The target is the co-chaperone DjlA N-terminal domain-containing protein from Fulvivirga: MGLLDIFSSGSEERKSHIKNLISVAMADGHLAEEEWALLTRVAQRLRMSSEEIQNIKNNPADIQFVVPKKYKEKIQQVNDLVALMMVDGDIDQSELELCKKIALKLDLLPRVVNDLVNKAYYRFNDN

The starting antibody Fv, with its chains numbered sequentially and marked H: and L: (target residues have no prefix), is: VH: EVQLVQSGAEVKKPGSSVKVSCKASGGNFSSSYFSWVRQAPGQGLEWMGGINVYYGIANYAQKFQGRVTITADESTSTAYMELSSLRSEDTAVYYCARIEGDLDEEFGLKISWGQGTLVTVSS VL: NFMLTQPHSVSESPGKTVTISCTRSSGSIGGHNVYWYQQRPGSAPTTVIYRSTERLSGVPDRFSGSIDSSSNSASLTISGLKTEDEADYYCQSRESSTGAKVFGGGTKLTVL

In silico complex, binder last:
């Protein structure tokens, strides 16, 4: 199953997901070069332009948090968050804690984040 | 058990380029981040850049931006660092380091270092 | 753009405890993972501590890492000091805005 199939969700759900990704990457107020590169790839898979990402970054209050209906879609959002956090080979603690808070808002247990981090080190996403 | 074997020492002239290889054995090459670090004689460690092999995303220290290119070849399990426009101050030992997950430990990491490659830049 | 400041050298007797500091000049020390590296003379570095407090597999439990937010510093503590611990020690953290990895200047540990 391709990542594009996973993110065939509605526009508000995609905007909410991109906002969450930006929030994790910008936990200290800045986007690192490698985080922007990964964010751009996620946005392309979601059929979102760099302009739309920049608009969400600049206007985060306009974006409502949206909980996907399907469990599989919740898991895929957390997979993208984990990928973003791990792009330089490790996870910062502040990013991990924020990702766990987002998982709780998605009706997932924080331990799901731990499980997905472990899988990401071995490319076990969705298997 | 992960081992990293780097290419041999090189002597280069100013203005030329050098490409150092870092061959990995064991583990899952594709799920690794490779970091490149150098150490000038008598000096400390200096980060140059790295590459996430799975995503194909490299990042570089600003000091080396435009002169360094970091790549990975999955078919040979080898990471590369190429430094161009060499100067005498680029004389250093160049190390690769590999970060990957440790399946035996929750959130564990395996971190391995290559033996180093001496690059001497002299006229 | 920040610096990690370490003492140039520390020394202590076998069996004693030594602490090596690593002070971050700007931004929070706790905002990014701190790594600690050991480099014995003539050898490649090895990693001792990752994620500020976690020992790499195979590292003796007498090595520990900690964070002190009030002094904006990280510390490497070596208890039960052994002669084989004589090495240079480097801390490393991440630059928030660029993602760059920044090393401290290094600390030479002498075991007398």
């Amino acid at each position: 199953m391709g990542l594009l199939d996973i993110f065939s969700s509605g526009s508000e759900e995609r905007k909410s997901h991109i906002k969450n990704l930006i929030s994790v990457a910008m936990a200290d107020g800045h986007l690192a070069e490698e985080e922007w590169a990964l964010l751009t790839r996620v946005a392309q898979r979601l059929r979102m332009s760099s302009e739309e990402i920049q608009n969400i970054k600049n206007n985060p209050a306009d974006i409502q948090f949206v909980v996907p209906k399907k469990y599989k879609e919740k898991i895929q959002q957390v997979n993208d968050l984990v990928a973003l956090m791990m792009v330089d080979g490790d996870i910062d603690q502040s990013e991990l804690e924020l990702c766990k808070k987002i998982a709780l808002k998605l009706d997932l247990l924080p331990r799901v984040v731990n499980d997905l981090v472990n899988k990401a080190y071995y490319r076990f996403n969705d298997n | 058990e992960v081992q990293l074997v780097q290419s041999g020492a090189e002597v280069k002239k100013p203005g030329s380029s050098v490409k150092v290889s870092c061959k990995a054995s064991g583990g899952n090459f594709s799920s690794s981040y490779f970091s490149w670090v150098r150490q000038a004689p008598g000096q400390g460690l200096e980060w140059m850049g790295g590459i996430n092999v799975y995503y194909g995303i490299a990042n570089y220290a600003q000091k080396f931006q435009g002169r360094v290119t970091i790549t990975a070849d999955e078919s040979t399990s080898t990471a590369y660092m190429e430094l161009s426009s060499l100067r005498s101050e680029d004389t250093a030992v160049y190390y690769c380091a590999r970060i990957e997950g440790d399946l035996d430990e929750e959130f564990g990491l395996k971190i391995s270092w290559g033996q180093g490659t001496l690059v001497t830049v002299s006229s | 753009n920040f610096m990690l400041t370490q003492p140039h050298s520390v020394s202590e007797s076998p069996g004693k405890t030594v602490t090596i500091s690593c002070t971050r000049s700007s931004g929070s020390i706790g905002g990014h993972n701190v790594y600690w590296y050991q480099q014995r003379p003539g050898s490649a570095p090895t990693t001792v501590i990752y994620r500020s407090t976690e020992r790499l597999s195979g590292v003796p439990d007498r090595f520990s890492g900690s964070i002190d937010s009030s002094s904006n510093s990280a510390s490497l503590t070596i208890s039960g000091l052994k002669t084989e611990d004589e090495a240079d020690y480097y801390c490393q953290s991440r630059e928030s805005s660029t993602g760059a990895k920044v090393f401290g200047g290094g600390t030479k540990l002498t075991v007398l």

All structures and binding effects described here are computed, not measured.

What happens when H:D102F and H:E106S remove two CDR-H3 acids, one grazing Y122 and the other N114 and N118? The candidate scores below the starting design, which remains the template. No reliable pose emerges, and such faint original contacts don't explain the drop.

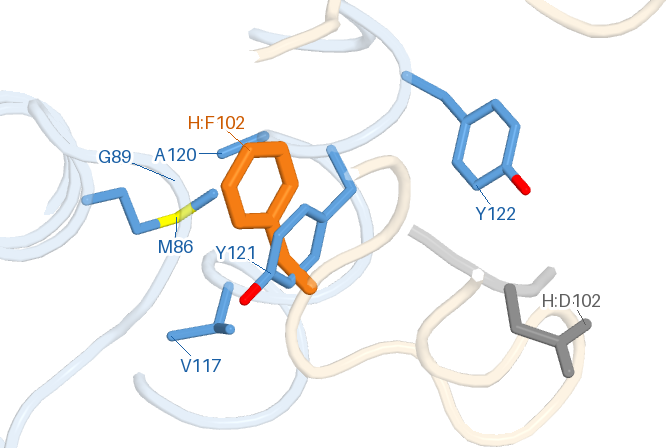
H:D102F overlaid on the template's pose near Y121 and Y122, with the old side chain gray, the new one orange and target residues blue. Dashes in these pictures mark polar contacts in a single prediction; the text follows the consensus of the predictions, so the two can differ.

How about H:G101F, at a glycine that brushes Y121, together with H:K110I, at a lysine with no lasting target contact? This pair is strongly disfavored by the calculation. The complex can't be modelled with confidence, but either mutation might alter the shape of CDR-H3.

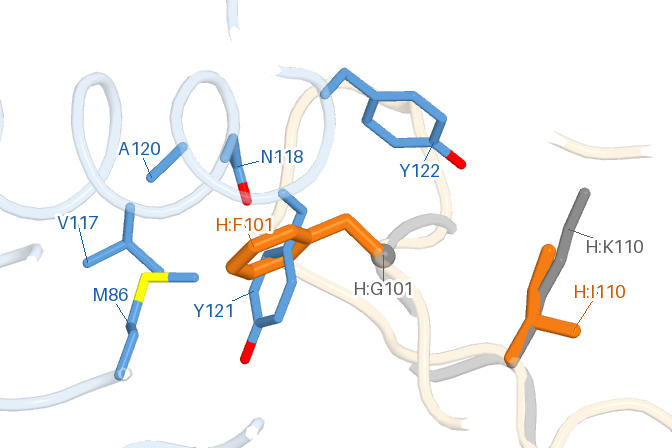
H:G101F and H:K110I on the template's pose, with M86, V117 and Y121.

H:N52 rests against V87 and hydrogen-bonds to its backbone. What does H:N52V do, combined with H:D102S at the edge of Y122? The candidate is predicted to bind far worse and has no dependable pose. Valine's side chain cannot make that hydrogen bond, a plausible cost, though H:D102S may contribute too.

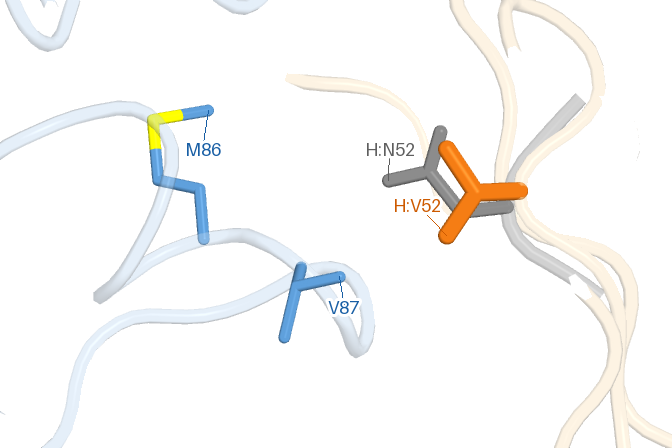
H:N52V on the template's pose, beside M86 and V87.

L:R94 forms salt bridges with E34, E35 and D88. How does L:R94L fare? It scores below the template. Its placement is uncertain, but an uncharged leucine presumably leaves this acidic patch short of a positive partner.

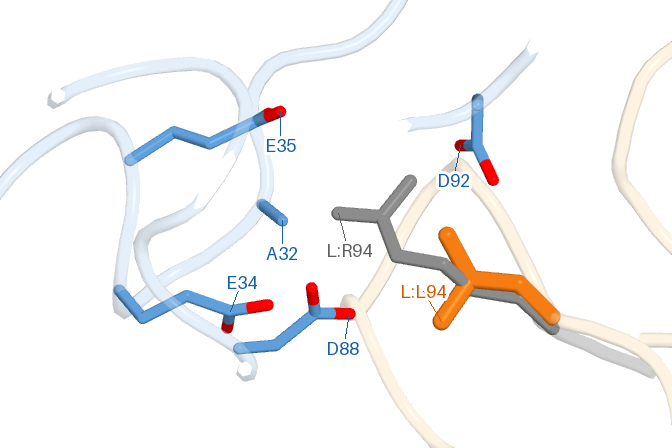
L:R94L on the template's pose, with E34, E35 and D88.

H:L103 packs against Y122 and hydrogen-bonds to it through its own backbone. What if H:L103F puts a ring here? The mutation is predicted to be deleterious. There are no trustworthy new contacts to inspect, though phenylalanine may be too bulky for the loop's close approach to Y122.

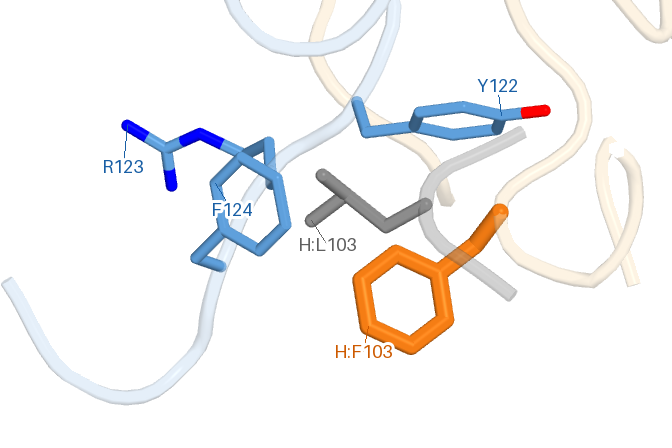
H:L103F with Y122, R123 and F124.

What if H:G101F, at the fringe of Y121, is paired with H:Y33H, where tyrosine lies against D88 and G89? The combination is predicted to be neutral, so the template stays. H:H33 keeps the tyrosine's partners, while H:F101 reaches M86, D90, I91 and Y121, its backbone bonding to Y121. Losses elsewhere, including H:L109 against Y121, may cancel these gains. Phenylalanine can thus be accommodated, which casts suspicion on H:K110I in the earlier pair without settling the matter.

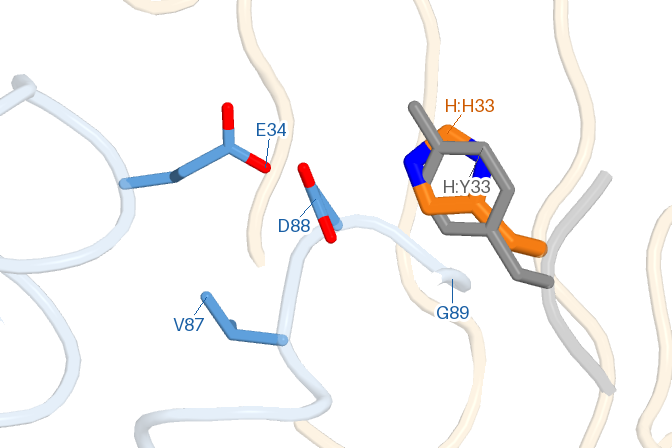
H:Y33H with V87, D88 and G89.

How does L:R94K compare with the arginine bridging E34, E35 and D88? It is predicted to bind better and becomes the template. Lysine keeps the bridge to D88 and trades the glutamates for D92, while H:S31 gains packing against Y121. Taken with the leucine result, this suggests that the site wants a positive charge and that the shorter lysine places it better.

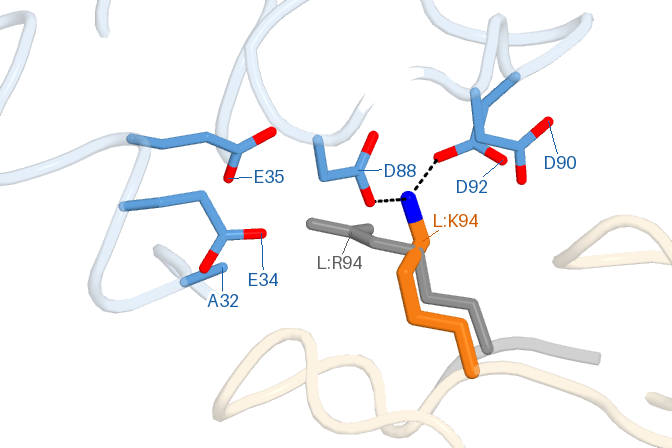
L:R94K among E34, E35, D88 and D92.

In this template, H:S31 touches Y121 and hydrogen-bonds to the backbone of A120, Y121 and R123. What is the effect of H:S31W? The candidate scores far below the template, with no convincing pose. Tryptophan lacks serine's hydroxyl and is probably too large to sit so near the target's backbone.

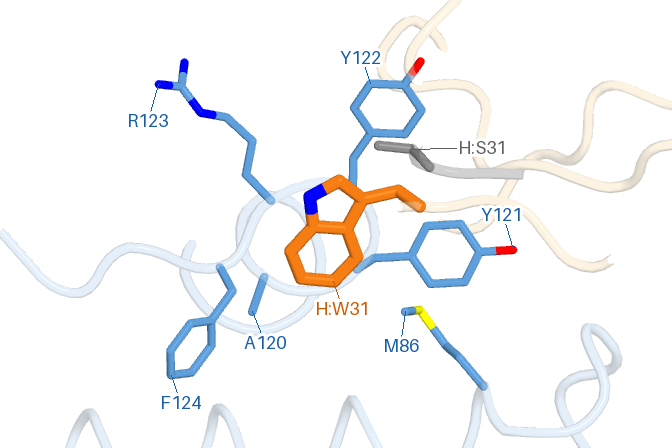
H:S31W with A120, Y121 and R123.

H:F107 nestles against I91, L96, N114 and V117, while L:S97 touches target H30. What do H:F107R and L:S97Y do together? They are predicted to be strongly deleterious. L:Y97 still meets H30, but H:R107 lies against Y122 instead, and L:K101 loses its salt bridge to D88. A charged side chain likely suits the largely hydrophobic patch poorly, although the two mutations aren't separated here.

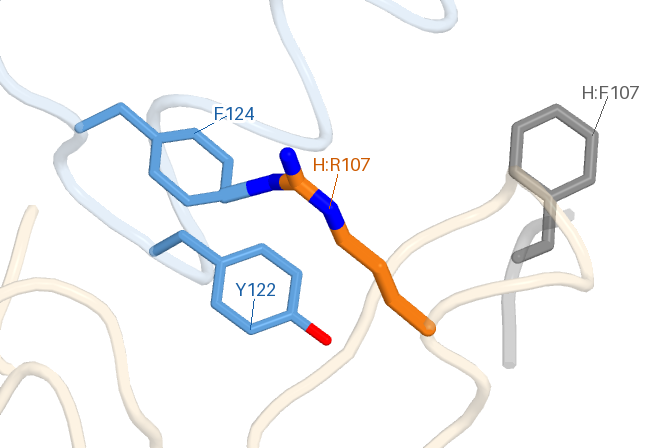
H:F107R near Y122 and F124, with the template laid onto the candidate's pose.

What about H:G56D, at a glycine skimming R41, plus L:S96A, at a serine that hydrogen-bonds to D28 and touches target H30? The candidate scores about level with the template and is not kept. Alanine retains the H30 contact but loses the bond, aspartate makes no salt bridge with R41, and H:E106 picks up packing against N114. The serine's bond to D28 looks dispensable in this setting.

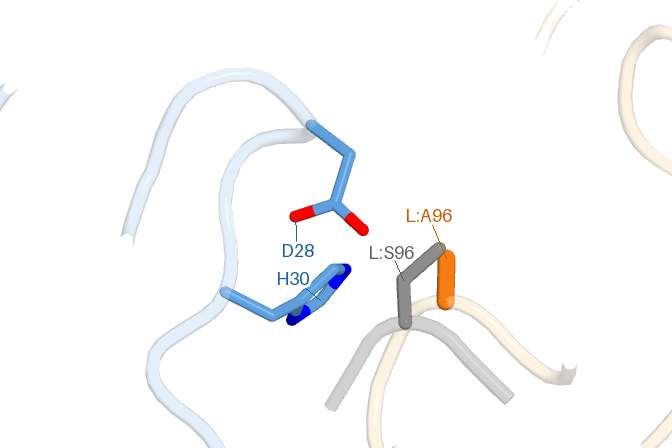
L:S96A beside target D28 and H30.

How does H:F107N fare alone, replacing the ring that covers I91, L96, N114 and V117? It is predicted to bind far worse, and its pose is unresolved. Asparagine is small and polar, so, as with arginine, the likely cost is lost hydrophobic packing.

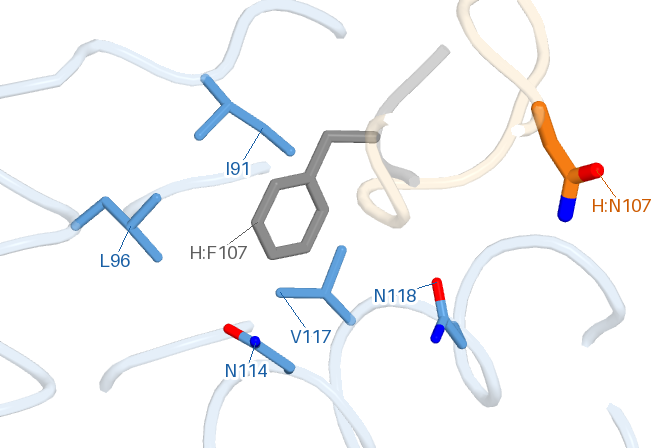
H:F107N on the template's pose, with I91, L96, N114 and V117.

H:Y54 leans on R123, and L:Y35 both packs against and hydrogen-bonds to D90. What comes of H:Y54F with L:Y35N? The calculation strongly disfavors the pair and offers no reliable structure. Asparagine may be too short to reach D90, but the missing hydroxyl at H:F54 could also matter.

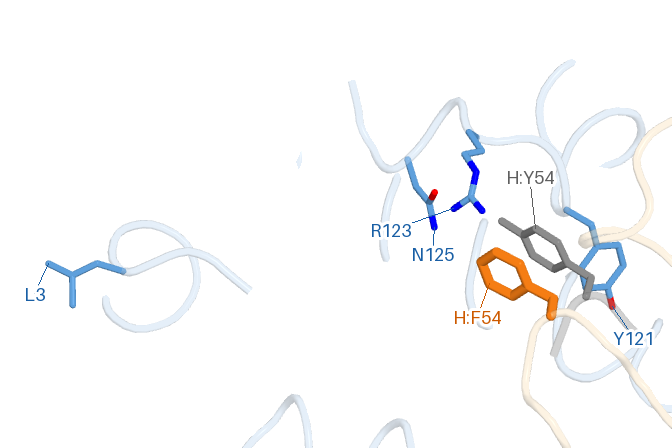
H:Y54F with Y121, R123 and N125.

What if H:S31P replaces the serine bonded to the backbone of A120, Y121 and R123, while H:I57L reshapes the side chain against E34, A37, L38, R41 and V87? This candidate scores far below the template and cannot be placed confidently. Proline, like tryptophan, removes the hydroxyl, and leucine's different branching may fit the target's helix less well. Either could be responsible.

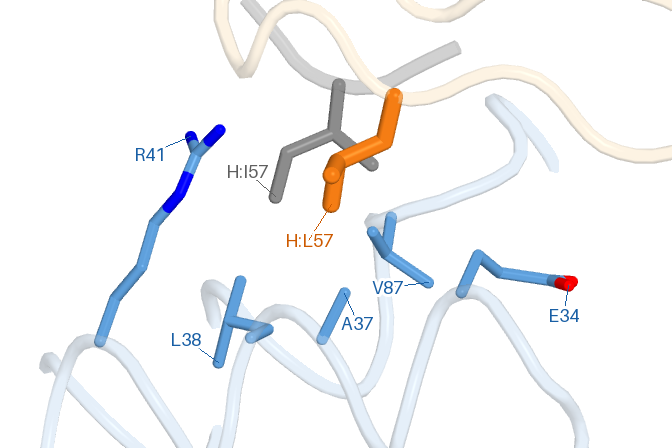
H:I57L with E34, A37, L38, R41 and V87.

What happens when H:Y33W enlarges the ring over D88 and G89, and L:S96A again trims the serine by target D28 and H30? The candidate is predicted to bind far better, and both mutations enter the template. H:W33 keeps the old contacts, extends to M86 and Y121, and hydrogen-bonds to the backbone of M86 and V87. L:A96 makes only glancing contact, L:K94 gains a bridge to D90, and some packing by H:S31, H:N52 and H:I57 is lost. The indole's broad face and NH donor offer a plausible explanation, since earlier pairs containing H:Y33H or L:S96A are neutral, but tryptophan is not tested alone.

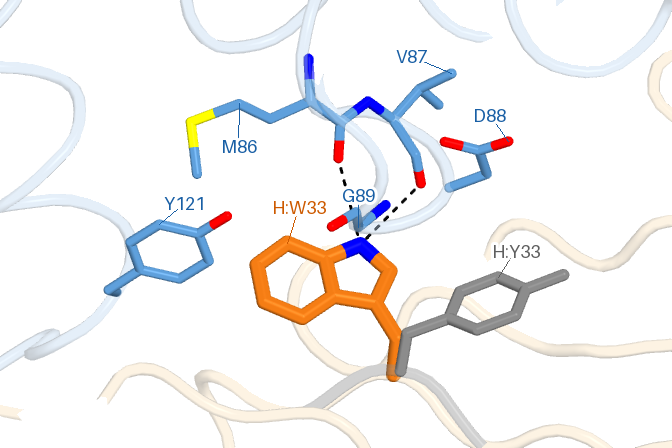
H:Y33W with M86, V87, D88, G89 and Y121.

H:E100 only brushes Y121, while H:L103 holds Y122 by packing and a backbone hydrogen bond. How do H:E100V and H:L103P fare? The pair is favored by the calculation and carried forward. Valine has no persistent target contact, proline stays against Y122 without the bond, and the bridge from L:K94 to D90 disappears. These contacts don't explain the gain. Compact proline might brace the loop where phenylalanine would crowd it, or removing a negative charge might help near this acidic surface.

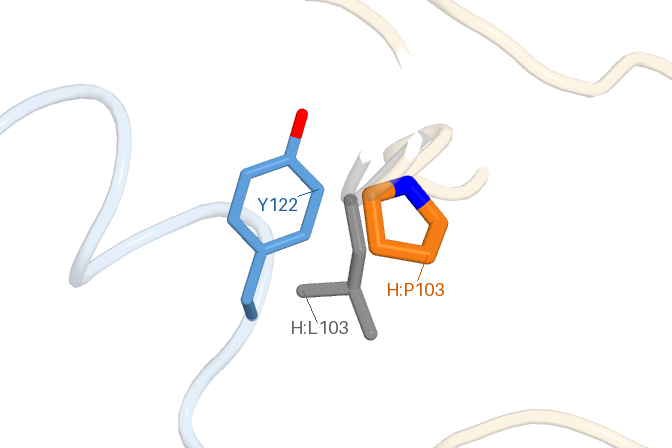
H:L103P beside Y122.

The best design overall carries H:Y33W, H:E100V, H:L103P, L:R94K and L:S96A. It scores far above the start, with a confidently predicted interface: VH: EVQLVQSGAEVKKPGSSVKVSCKASGGNFSSSWFSWVRQAPGQGLEWMGGINVYYGIANYAQKFQGRVTITADESTSTAYMELSSLRSEDTAVYYCARIVGDPDEEFGLKISWGQGTLVTVSS VL: NFMLTQPHSVSESPGKTVTISCTRSSGSIGGHNVYWYQQRPGSAPTTVIYRSTERLSGVPDRFSGSIDSSSNSASLTISGLKTEDEADYYCQSKEASTGAKVFGGGTKLTVL

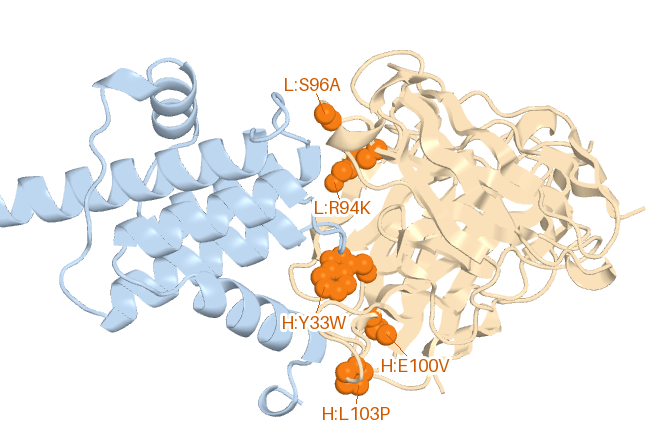
The whole final complex, with the target pale blue, the binder pale orange and side chains that differ from the start as orange spheres.

For this target, the predictions favor positive and polar partners around the acidic loop from D88 to D92. L:K94 and L:K101 supply salt bridges, while L:N33 and L:Y35 hydrogen-bond to D90. Alongside them, the favored design has a large aromatic donor, H:W33, spanning M86 to G89, and an amide, H:N52, bonded to the backbone of V87.

On the helices, the predictions favor hydrophobic cover, most clearly H:F107 against V117. The best design also keeps H:Y55 and H:I57 against L38 and sets a compact H:P103 against Y122. The calculations argue against bulk at H:S31, phenylalanine at H:103, an uncharged leucine at L:94, and polar or charged replacements for H:F107. Changes at H:N52, H:Y54, H:I57 and L:Y35 also deserve caution, though they are disfavored only as parts of pairs.